Client: What is the target, and where does the binder sit?

Consultant: It is an HMA domain-containing protein from Actinomycetes, possibly just one domain of it. The site spans a helix, around target P14 to R22, and neighbouring strands that include target K34, R36, R43 and E45.

Client: Here is the target sequence: MSTVTLTTVPLTCPSCIATIERGLARRPGVDAVKVRFASNAVRVEYDPGKVTRDDLVADLDALGYPVRK

The starting binder is an antibody Fv: VH: DVQLQESGPGLVKPSQSLSLTCSVTGYFRHRIFDENWIRQFPGNKLEWMGYIDELGSTGYNPSLKNRVSITRDTSKNQFFLKLNSVTAEDTARYYCTREQAGMFYWGQGTLVTVSA VL: DIVMTQSQKFMSTSVGDRVSITCKASQNVVTYLAWYQQKPGQSPKLLIYSASTRFTGVPDRFTGSGSGTDFTLTINNMKSEDLADYFCQQLLYDPQTFGAGTKLELK

In silico complex, binder last:
């Protein structure tokens, strides 16, 4: 299991948090997702044999919350 | 599952610093977590004091006016509270907690009395 | 800061009753809401997280409902061991904040 922290564009609403957490949690290999609203930090625990960092970046982009940096 | 235990002095004099240790044991299922300090005043009011996360990043309740710091010793599975310049209003039961996957695990709490 | 309001400080109830405890958030907290039980001399014990999910080992007579700003903890078939203080907590905004509590008492 690996972890990553992905900083998104500014999150402006509480429902954005739930959309990200639920959206990423649906992917096989993702064990936990936690967003820290104040810093736009998306913290993900995942199995690198099933999902990559780039997959998670693409998922965030598709959800409308692209990774900054 | 996860067990937490607070330790430290139960009596602190005004204007001094309060220092507490939380020892964390048991099964660590999640690698993303916040470890927190929460206190409960006489009359049962609960106040979140701050967190330290899995990366060592911290955040504090502004009500504590920068008097608080939280640190960790990962080699011992311990994290620490320091509260500076205490007054009688800081008398409370202090809890350490661990939050993972929306679940909160609580220590038993330790009573700290601030008295001359 | 998000204010969590539990409008009933005390509730009188009887064994076997259905009891509903409410909690209102001053802003939308989605489902980032936990419920705790606390008995004298004990730490708070988690009952419900994510507004409606029972923590492991919690009897199914405890249910949580609501989202956004209005939340309810319901105890079906109240038992004498359920006499305690009940607190809500929001976990979305820093600082995290708690309701003032609702104490269940026997009639």
């Amino acid at each position: 299991m690996s972890t990553v922290t992905l900083t998104t564009v500014p999150l402006t609403c509480p429902s954005c948090i739930a959309t990200i957490e639920r959206g990423l949690a649906r992917r096989p290999g993702v064990d936990a997702v936690k967003v820290r609203f104040a810093s736009n930090a998306v913290r993900v625990e995942y199995d690198p044999g099933k999902v990559t960092r780039d997959d998670l970046v693409a998922d965030l982009d598709a959800l409308g919350y692209p990774v900054r940096k | 599952d996860v067990q937490l235990q607070e330790s430290g002095p139960g009596l602190v004099k005004p204007s001094q610093s309060l220092s507490l240790t939380c020892s964390v044991t048991g099964y660590f299922r999640h690698r993303i977590f916040d470890e927190n300090w929460i206190r409960q005043f006489p009359g049962n009011k609960l106040e979140w004091m701050g967190y330290i996360d899995e990366l060592g990043s911290t955040g504090y309740n502004p009500s504590l006016k920068n008097r608080v710091s939280i640190t960790r010793d990962t080699s011992k599975n311990q994290f620490f509270l320091k509260l500076n310049s205490v007054t009688a209003e800081d008398t409370a039961r202090y809890y350490c907690t661990r939050e993972q996957a929306g679940m909160f695990y609580w220590g038993q709490g330790t009573l700290v009395t601030v008295s001359a | 800061d998000i204010v969590m309001t539990q409008s009933q400080k005390f509730m009188s109830t009887s064994v076997g009753d259905r009891v509903s405890i409410t909690c209102k958030a001053s802003q939308n907290v989605v489902t980032y809401l936990a419920w705790y039980q606390q008995k004298p001399g004990q730490s708070p014990k988690l009952l419900i997280y994510s507004a409606s999910t029972r923590f492991t080992g919690v009897p199914d007579r405890f249910t949580g409902s609501g989202s956004g700003t209005d939340f309810t903890l319901t105890i079906n078939n109240m038992k004498s061991e359920d006499l305690a203080d009940y607190f809500c907590q929001q976990l979305l905004y820093d600082p995290q904040t708690f309701g003032a509590g609702t104490k269940l008492e026997l009639k």

Consultant: I call its heavy chain HC and its light chain LC, numbering each sequentially. All structures and outcomes here are computed predictions, with no experiment behind them. Each trial is compared with the current lead, initially the starting design.

Client: What does the swap HC E99->F do?

Consultant: Predicted binding is greatly reduced. In CDR-H3, HC E99 forms a salt bridge with target K34. Phenylalanine is bulky and uncharged, so losing that pairing is a likely cause, though the variant has no reliable placement to inspect.

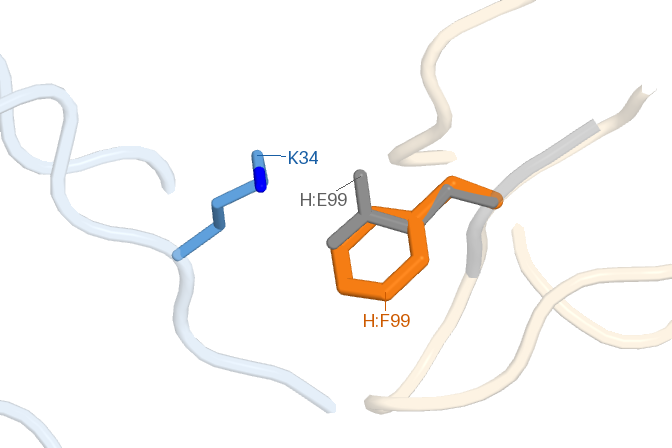
HC E99->F near target K34, with the old side chain gray, the new one orange and the target blue. Here and below, any dashes link polar atoms that lie close in one sampled model; the text goes by what most predictions agree on, which may be fewer bonds.

Client: What about LC T31->I with LC Y32->F?

Consultant: The pair is predicted to impair binding severely. In CDR-L1, LC T31 hydrogen-bonds to target R22, while LC Y32 lies against target I17, A18 and E21 and hydrogen-bonds to that glutamate. Both swaps remove a hydroxyl, which may be the cost, but the new binding mode is uncertain.

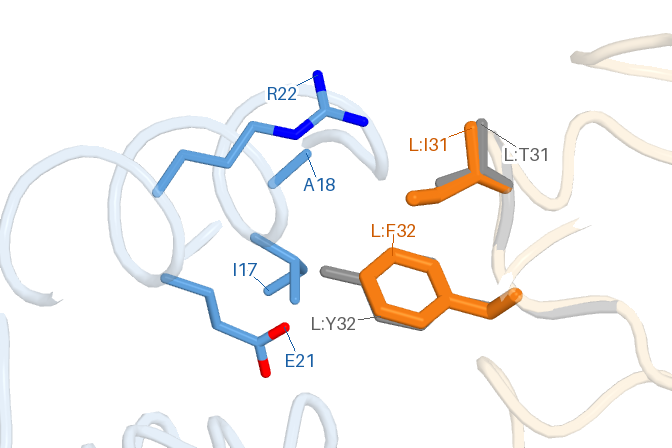
LC T31->I and LC Y32->F, overlaid on the earlier pose, with target I17, A18, E21 and R22.

Client: And LC V30->I with LC L92->K?

Consultant: Predicted binding falls sharply. LC V30 and L92 both rest on target P14, and the leucine, in CDR-L3, also meets target I17. A charged lysine probably suits this nonpolar patch poorly, but the swaps come together and yield no dependable pose.

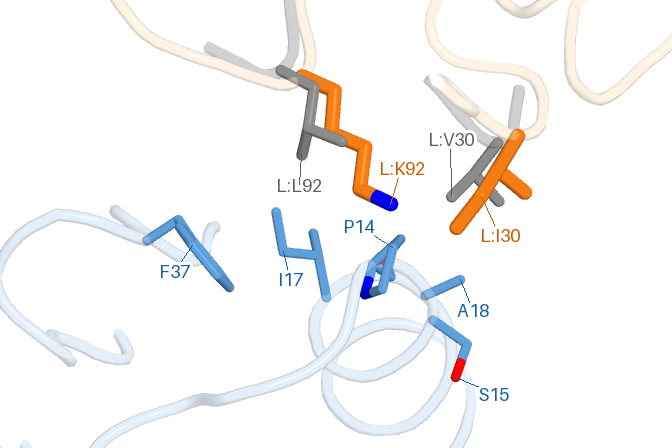
LC V30->I and LC L92->K beside target P14, I17 and F37.

Client: Suppose we combine HC F33->V, LC V30->I and LC Y32->N.

Consultant: Predicted binding is much reduced, and the binder cannot be placed with confidence. HC F33 bonds to target R43 through its backbone, which valine could also do. Asparagine lacks the reach and broad ring of LC Y32, making it a plausible culprit, though LC V30->I may also disturb the fit at target P14.

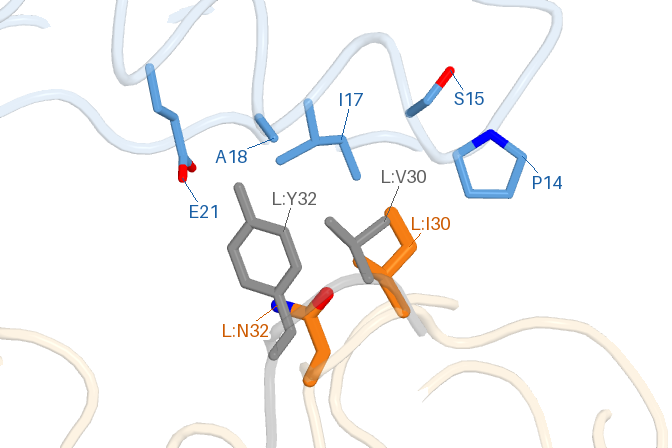
LC Y32->N and LC V30->I near target P14, I17, A18 and E21.

Client: How do LC V30->F, LC T31->Q and LC Y32->V fare?

Consultant: They are predicted to impair binding. LC F30 still touches target P14, but the other two new residues make no lasting contact, and LC L92 leaves target I17. HC R31 gains a salt bridge to target E45, apparently too little to offset the loosened hold on the helix.

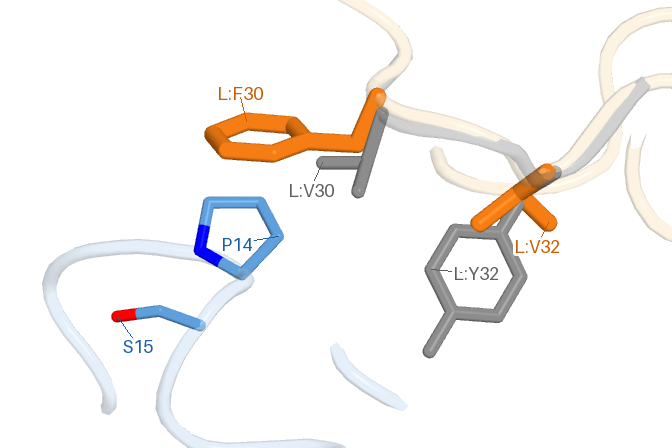
LC V30->F and LC Y32->V near target P14 and S15, with the old binder overlaid on the new pose.

Client: What of HC R31->Q, HC D34->N and HC D53->F?

Consultant: Predicted binding drops steeply, leaving no trustworthy pose. HC R31 lies against target M1, T3 and E45. HC D34 forms salt bridges with target R36 and R43, and HC D53 grazes both. Removing two negative charges beside these arginines probably hurts, though no swap is isolated.

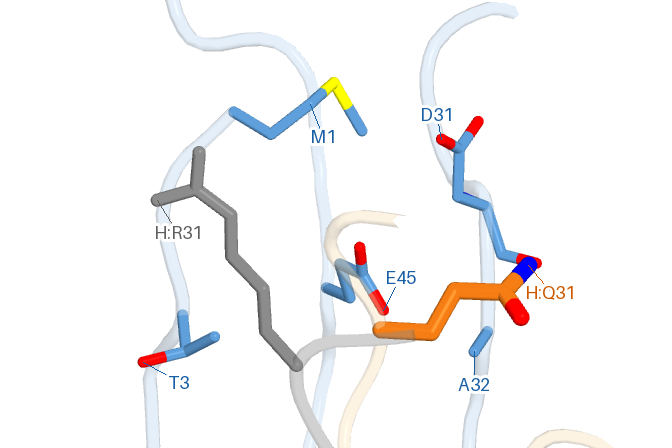
HC R31->Q, overlaid on the earlier pose, with target M1, T3 and E45.

Client: What happens with HC E35->D?

Consultant: Predicted binding is improved, and this becomes the current lead. Neither residue holds a contact with the target, so the shorter side chain may act by resettling CDR-H1. HC R29 gains a salt bridge and HC H30 a hydrogen bond to target D31, while HC D34 pairs with target K34. HC F33 loses its backbone bond, and LC Y93 leaves target F37.

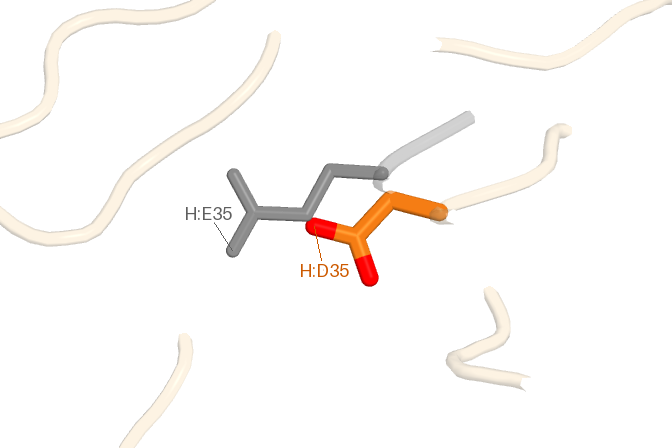
HC E35->D, with no target residue close enough to draw.

Client: And HC I32->V?

Consultant: Predicted binding is essentially unchanged. This CDR-H1 isoleucine touches target A32, V33, R43 and V44, whereas the smaller valine meets target R43 and E45. HC F33 regains its backbone bond as HC H30 loses its bond to target D31, seemingly an even trade.

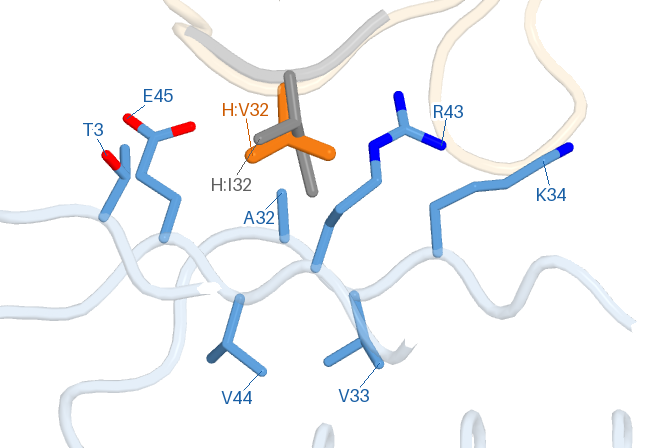
HC I32->V among target A32, V33, R43, V44 and E45.

Client: How about HC R29->N with HC H30->L?

Consultant: Together they are predicted to impair binding. The asparagine loses the salt bridge to target D31. The leucine rests on target A32 and E45 but cannot reproduce the histidine's hydrogen bonds to target D31 and E45. This acidic patch appears to prefer polar or basic partners.

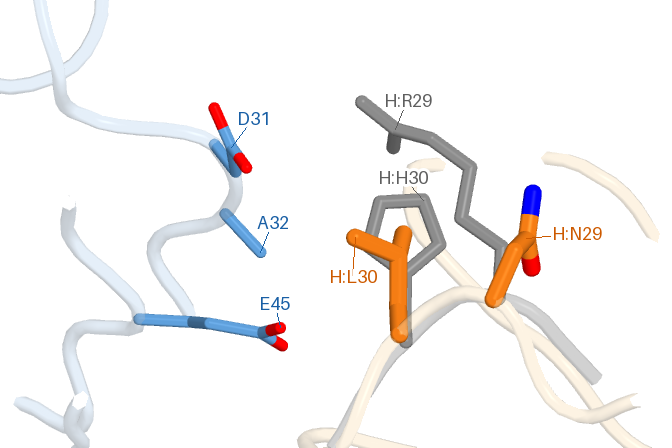
HC R29->N and HC H30->L near target D31, A32 and E45.

Client: What if HC I32->V comes with HC F33->Y?

Consultant: Predicted binding stays about level. The valine behaves as before, and the tyrosine bonds to target R43 through its backbone, as phenylalanine does with the valine swap alone. The added hydroxyl seems to offer nothing.

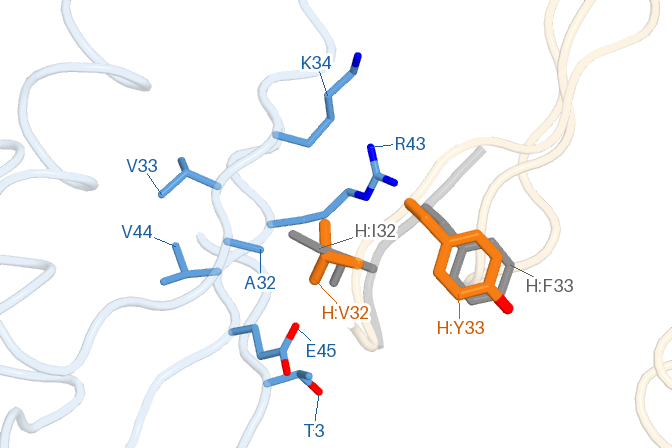
HC I32->V and HC F33->Y near target R43, V44 and E45.

Client: Take HC R29->I, HC G59->Y and LC L92->F.

Consultant: Predicted binding is heavily reduced. LC F92 still meets target P14 and I17, and HC Y59, in CDR-H2, finds no stable partner. HC I29 gives up the salt bridge to target D31, while the hydrogen bonds from HC H30 to target D31 and LC T31 to target R22 vanish. These polar losses may contribute, but blame cannot be assigned to one swap.

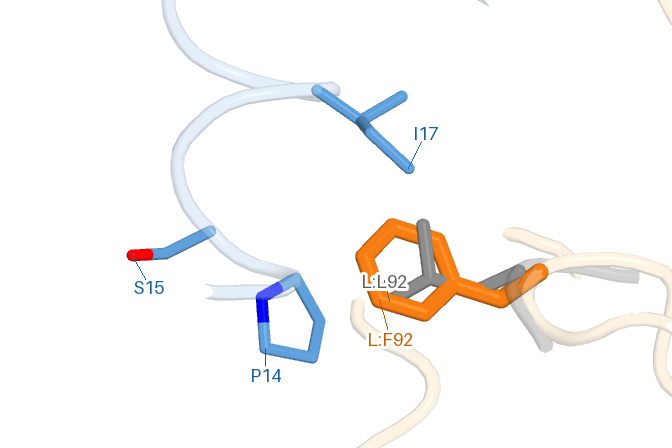
LC L92->F beside target P14, S15 and I17.

Client: What does HC H30->L do by itself?

Consultant: It is predicted to impair binding. Leucine again replaces hydrogen bonds to target D31 and E45 with nonpolar contact, and HC R29 loses its salt bridge despite being retained. The histidine thus seems to support its neighbour too.

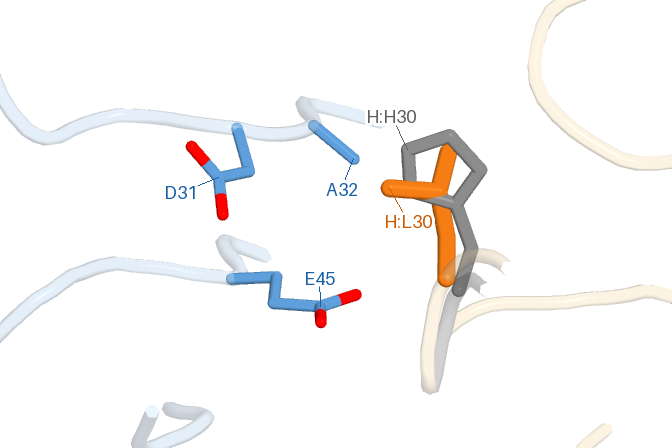
HC H30->L near target D31, A32 and E45.

Client: And LC L92->I with LC D94->E?

Consultant: This pair is predicted to improve binding and joins the current lead. The isoleucine keeps the contacts with target P14 and I17. Glutamate, one carbon longer, forms a salt bridge with target R36, which aspartate only brushes. LC N28 also settles on target P14, and LC Y93 returns to target F37. The extra reach is an appealing explanation, but neither swap appears alone.

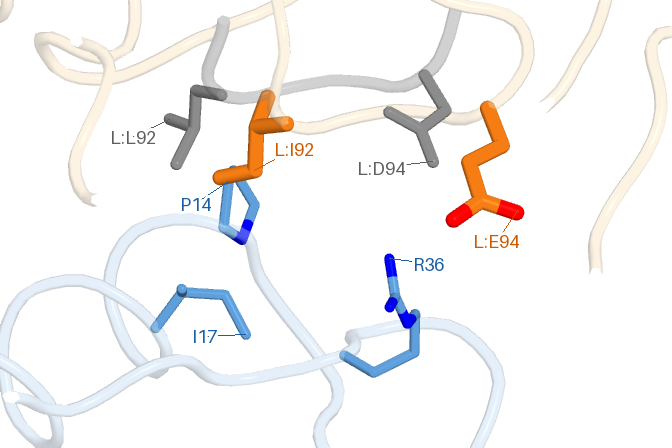
LC L92->I and LC D94->E with target P14, I17 and R36.

Client: What comes of HC I32->V with HC A101->L?

Consultant: Predicted binding is about the same, so neither is adopted. In CDR-H3, leucine reaches target A32, which alanine does not, and HC H30 touches it too. The valine gives up target T3, A32 and V33 for target K34 and E45, so the packing may simply be redistributed.

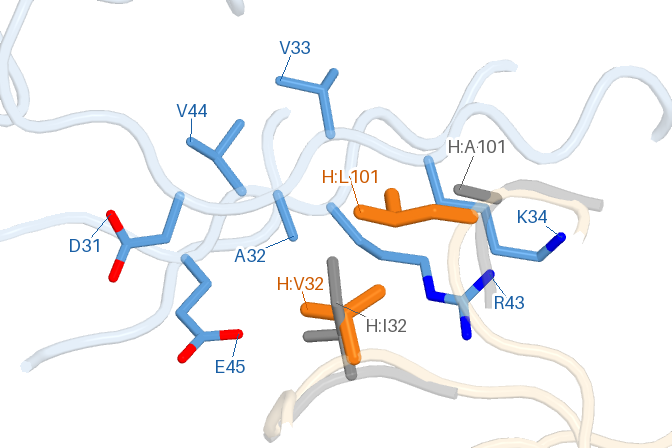
HC I32->V and HC A101->L near target A32, K34, R43 and E45.

Client: And HC H30->Y with HC I32->V?

Consultant: Here predicted binding is reduced. Tyrosine lies against target D31 and A32 but loses the hydrogen bond to target E45, and the LC N28 and Y93 contacts disappear. Since the valine is neutral in earlier trials, replacing the histidine is the likelier cause.

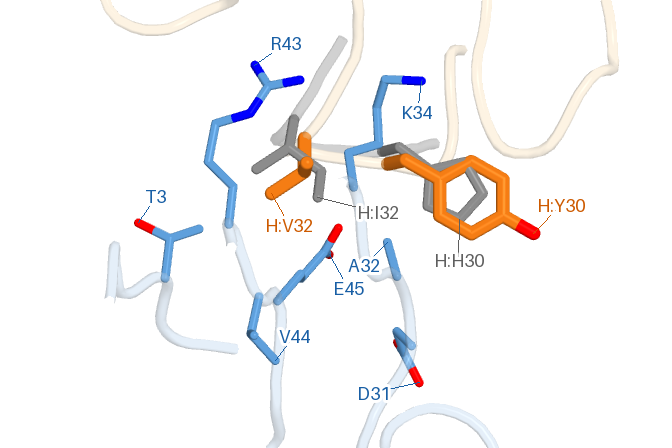
HC H30->Y and HC I32->V near target D31, A32, R43 and E45.

Client: Does HC R31->K matter?

Consultant: It leaves predicted binding largely unchanged. Lysine keeps the packing on target T3 and E45 and the backbone bond to the latter, and hydrogen-bonds to the backbone of target M1. Either long, positive side chain appears to serve.

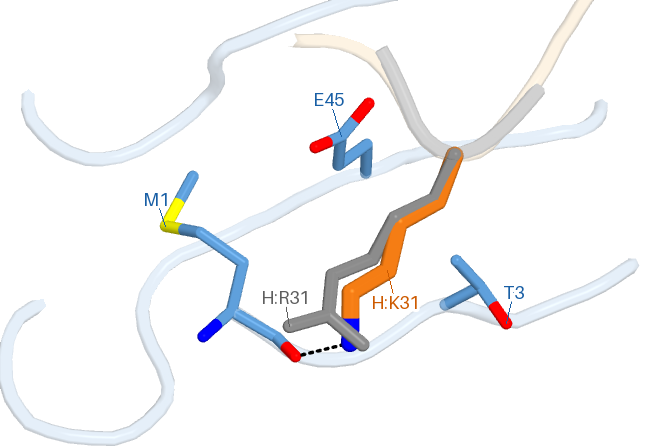
HC R31->K beside target M1, T3 and E45.

Client: What about HC R29->S with HC Q100->W?

Consultant: Predicted binding is reduced. Serine cannot keep the salt bridge to target D31, and the CDR-H3 tryptophan only skims target D31 and A32. HC I32 also loses target A32 and V33. Either the lost charge or the added bulk could be responsible.

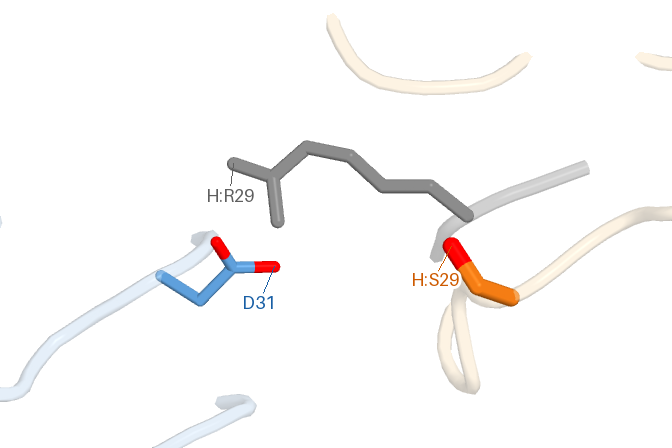
HC R29->S near target D31.

Client: And HC I32->V, HC L55->N and HC A101->L together?

Consultant: Predicted binding is improved, and all three enter the current lead. The valine rests on target R43 and E45, and the leucine on target A32. In CDR-H2, HC N55 hydrogen-bonds to target T5, which the old leucine scarcely reaches. The other two swaps are neutral without it, so asparagine makes the difference in this background, probably by giving the threonine a polar partner.

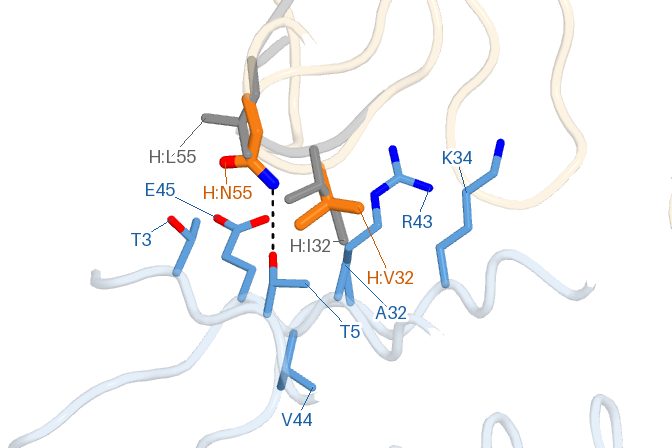
HC I32->V and HC L55->N near target T5, R43 and E45.

Client: Which design is best overall?

Consultant: That one, with predicted binding greatly improved over the start and a confidently modelled interface. It carries HC I32->V, E35->D, L55->N and A101->L, plus LC L92->I and D94->E.

Its sequence is: VH: DVQLQESGPGLVKPSQSLSLTCSVTGYFRHRVFDDNWIRQFPGNKLEWMGYIDENGSTGYNPSLKNRVSITRDTSKNQFFLKLNSVTAEDTARYYCTREQLGMFYWGQGTLVTVSA VL: DIVMTQSQKFMSTSVGDRVSITCKASQNVVTYLAWYQQKPGQSPKLLIYSASTRFTGVPDRFTGSGSGTDFTLTINNMKSEDLADYFCQQLIYEPQTFGAGTKLELK

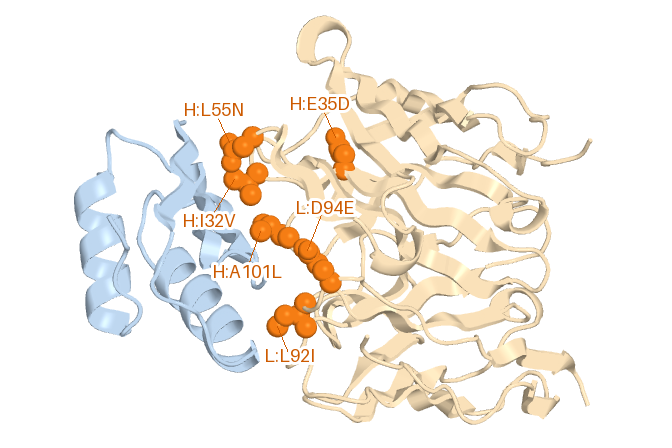
The final complex, with the target pale blue, the binder pale orange and side chains that differ from the start as orange spheres.

Client: So what does this target want from a binder?

Consultant: The predictions favor acidic side chains facing its basic strands: HC E99 for target K34, HC D34 for target R36 and R43, HC D53 and E54 for target R43, and LC E94 for target R36. Nearby, they favor histidine at HC 30 for target E45, arginine or lysine at HC 31, valine or isoleucine at HC 32, asparagine at HC 55 for target T5, and the shorter acid at HC 35, away from direct contact.

Along the helix, they favor tyrosine at LC 32, supplying both a ring and a hydroxyl, and aliphatic residues at LC 30 and 92 against target P14.

They argue against replacing HC E99 with phenylalanine, or HC H30 with leucine or tyrosine. Replacing HC R29 or LC V30, T31 or Y32, or putting lysine or phenylalanine at LC 92, also looks risky, though that evidence comes only from combined swaps.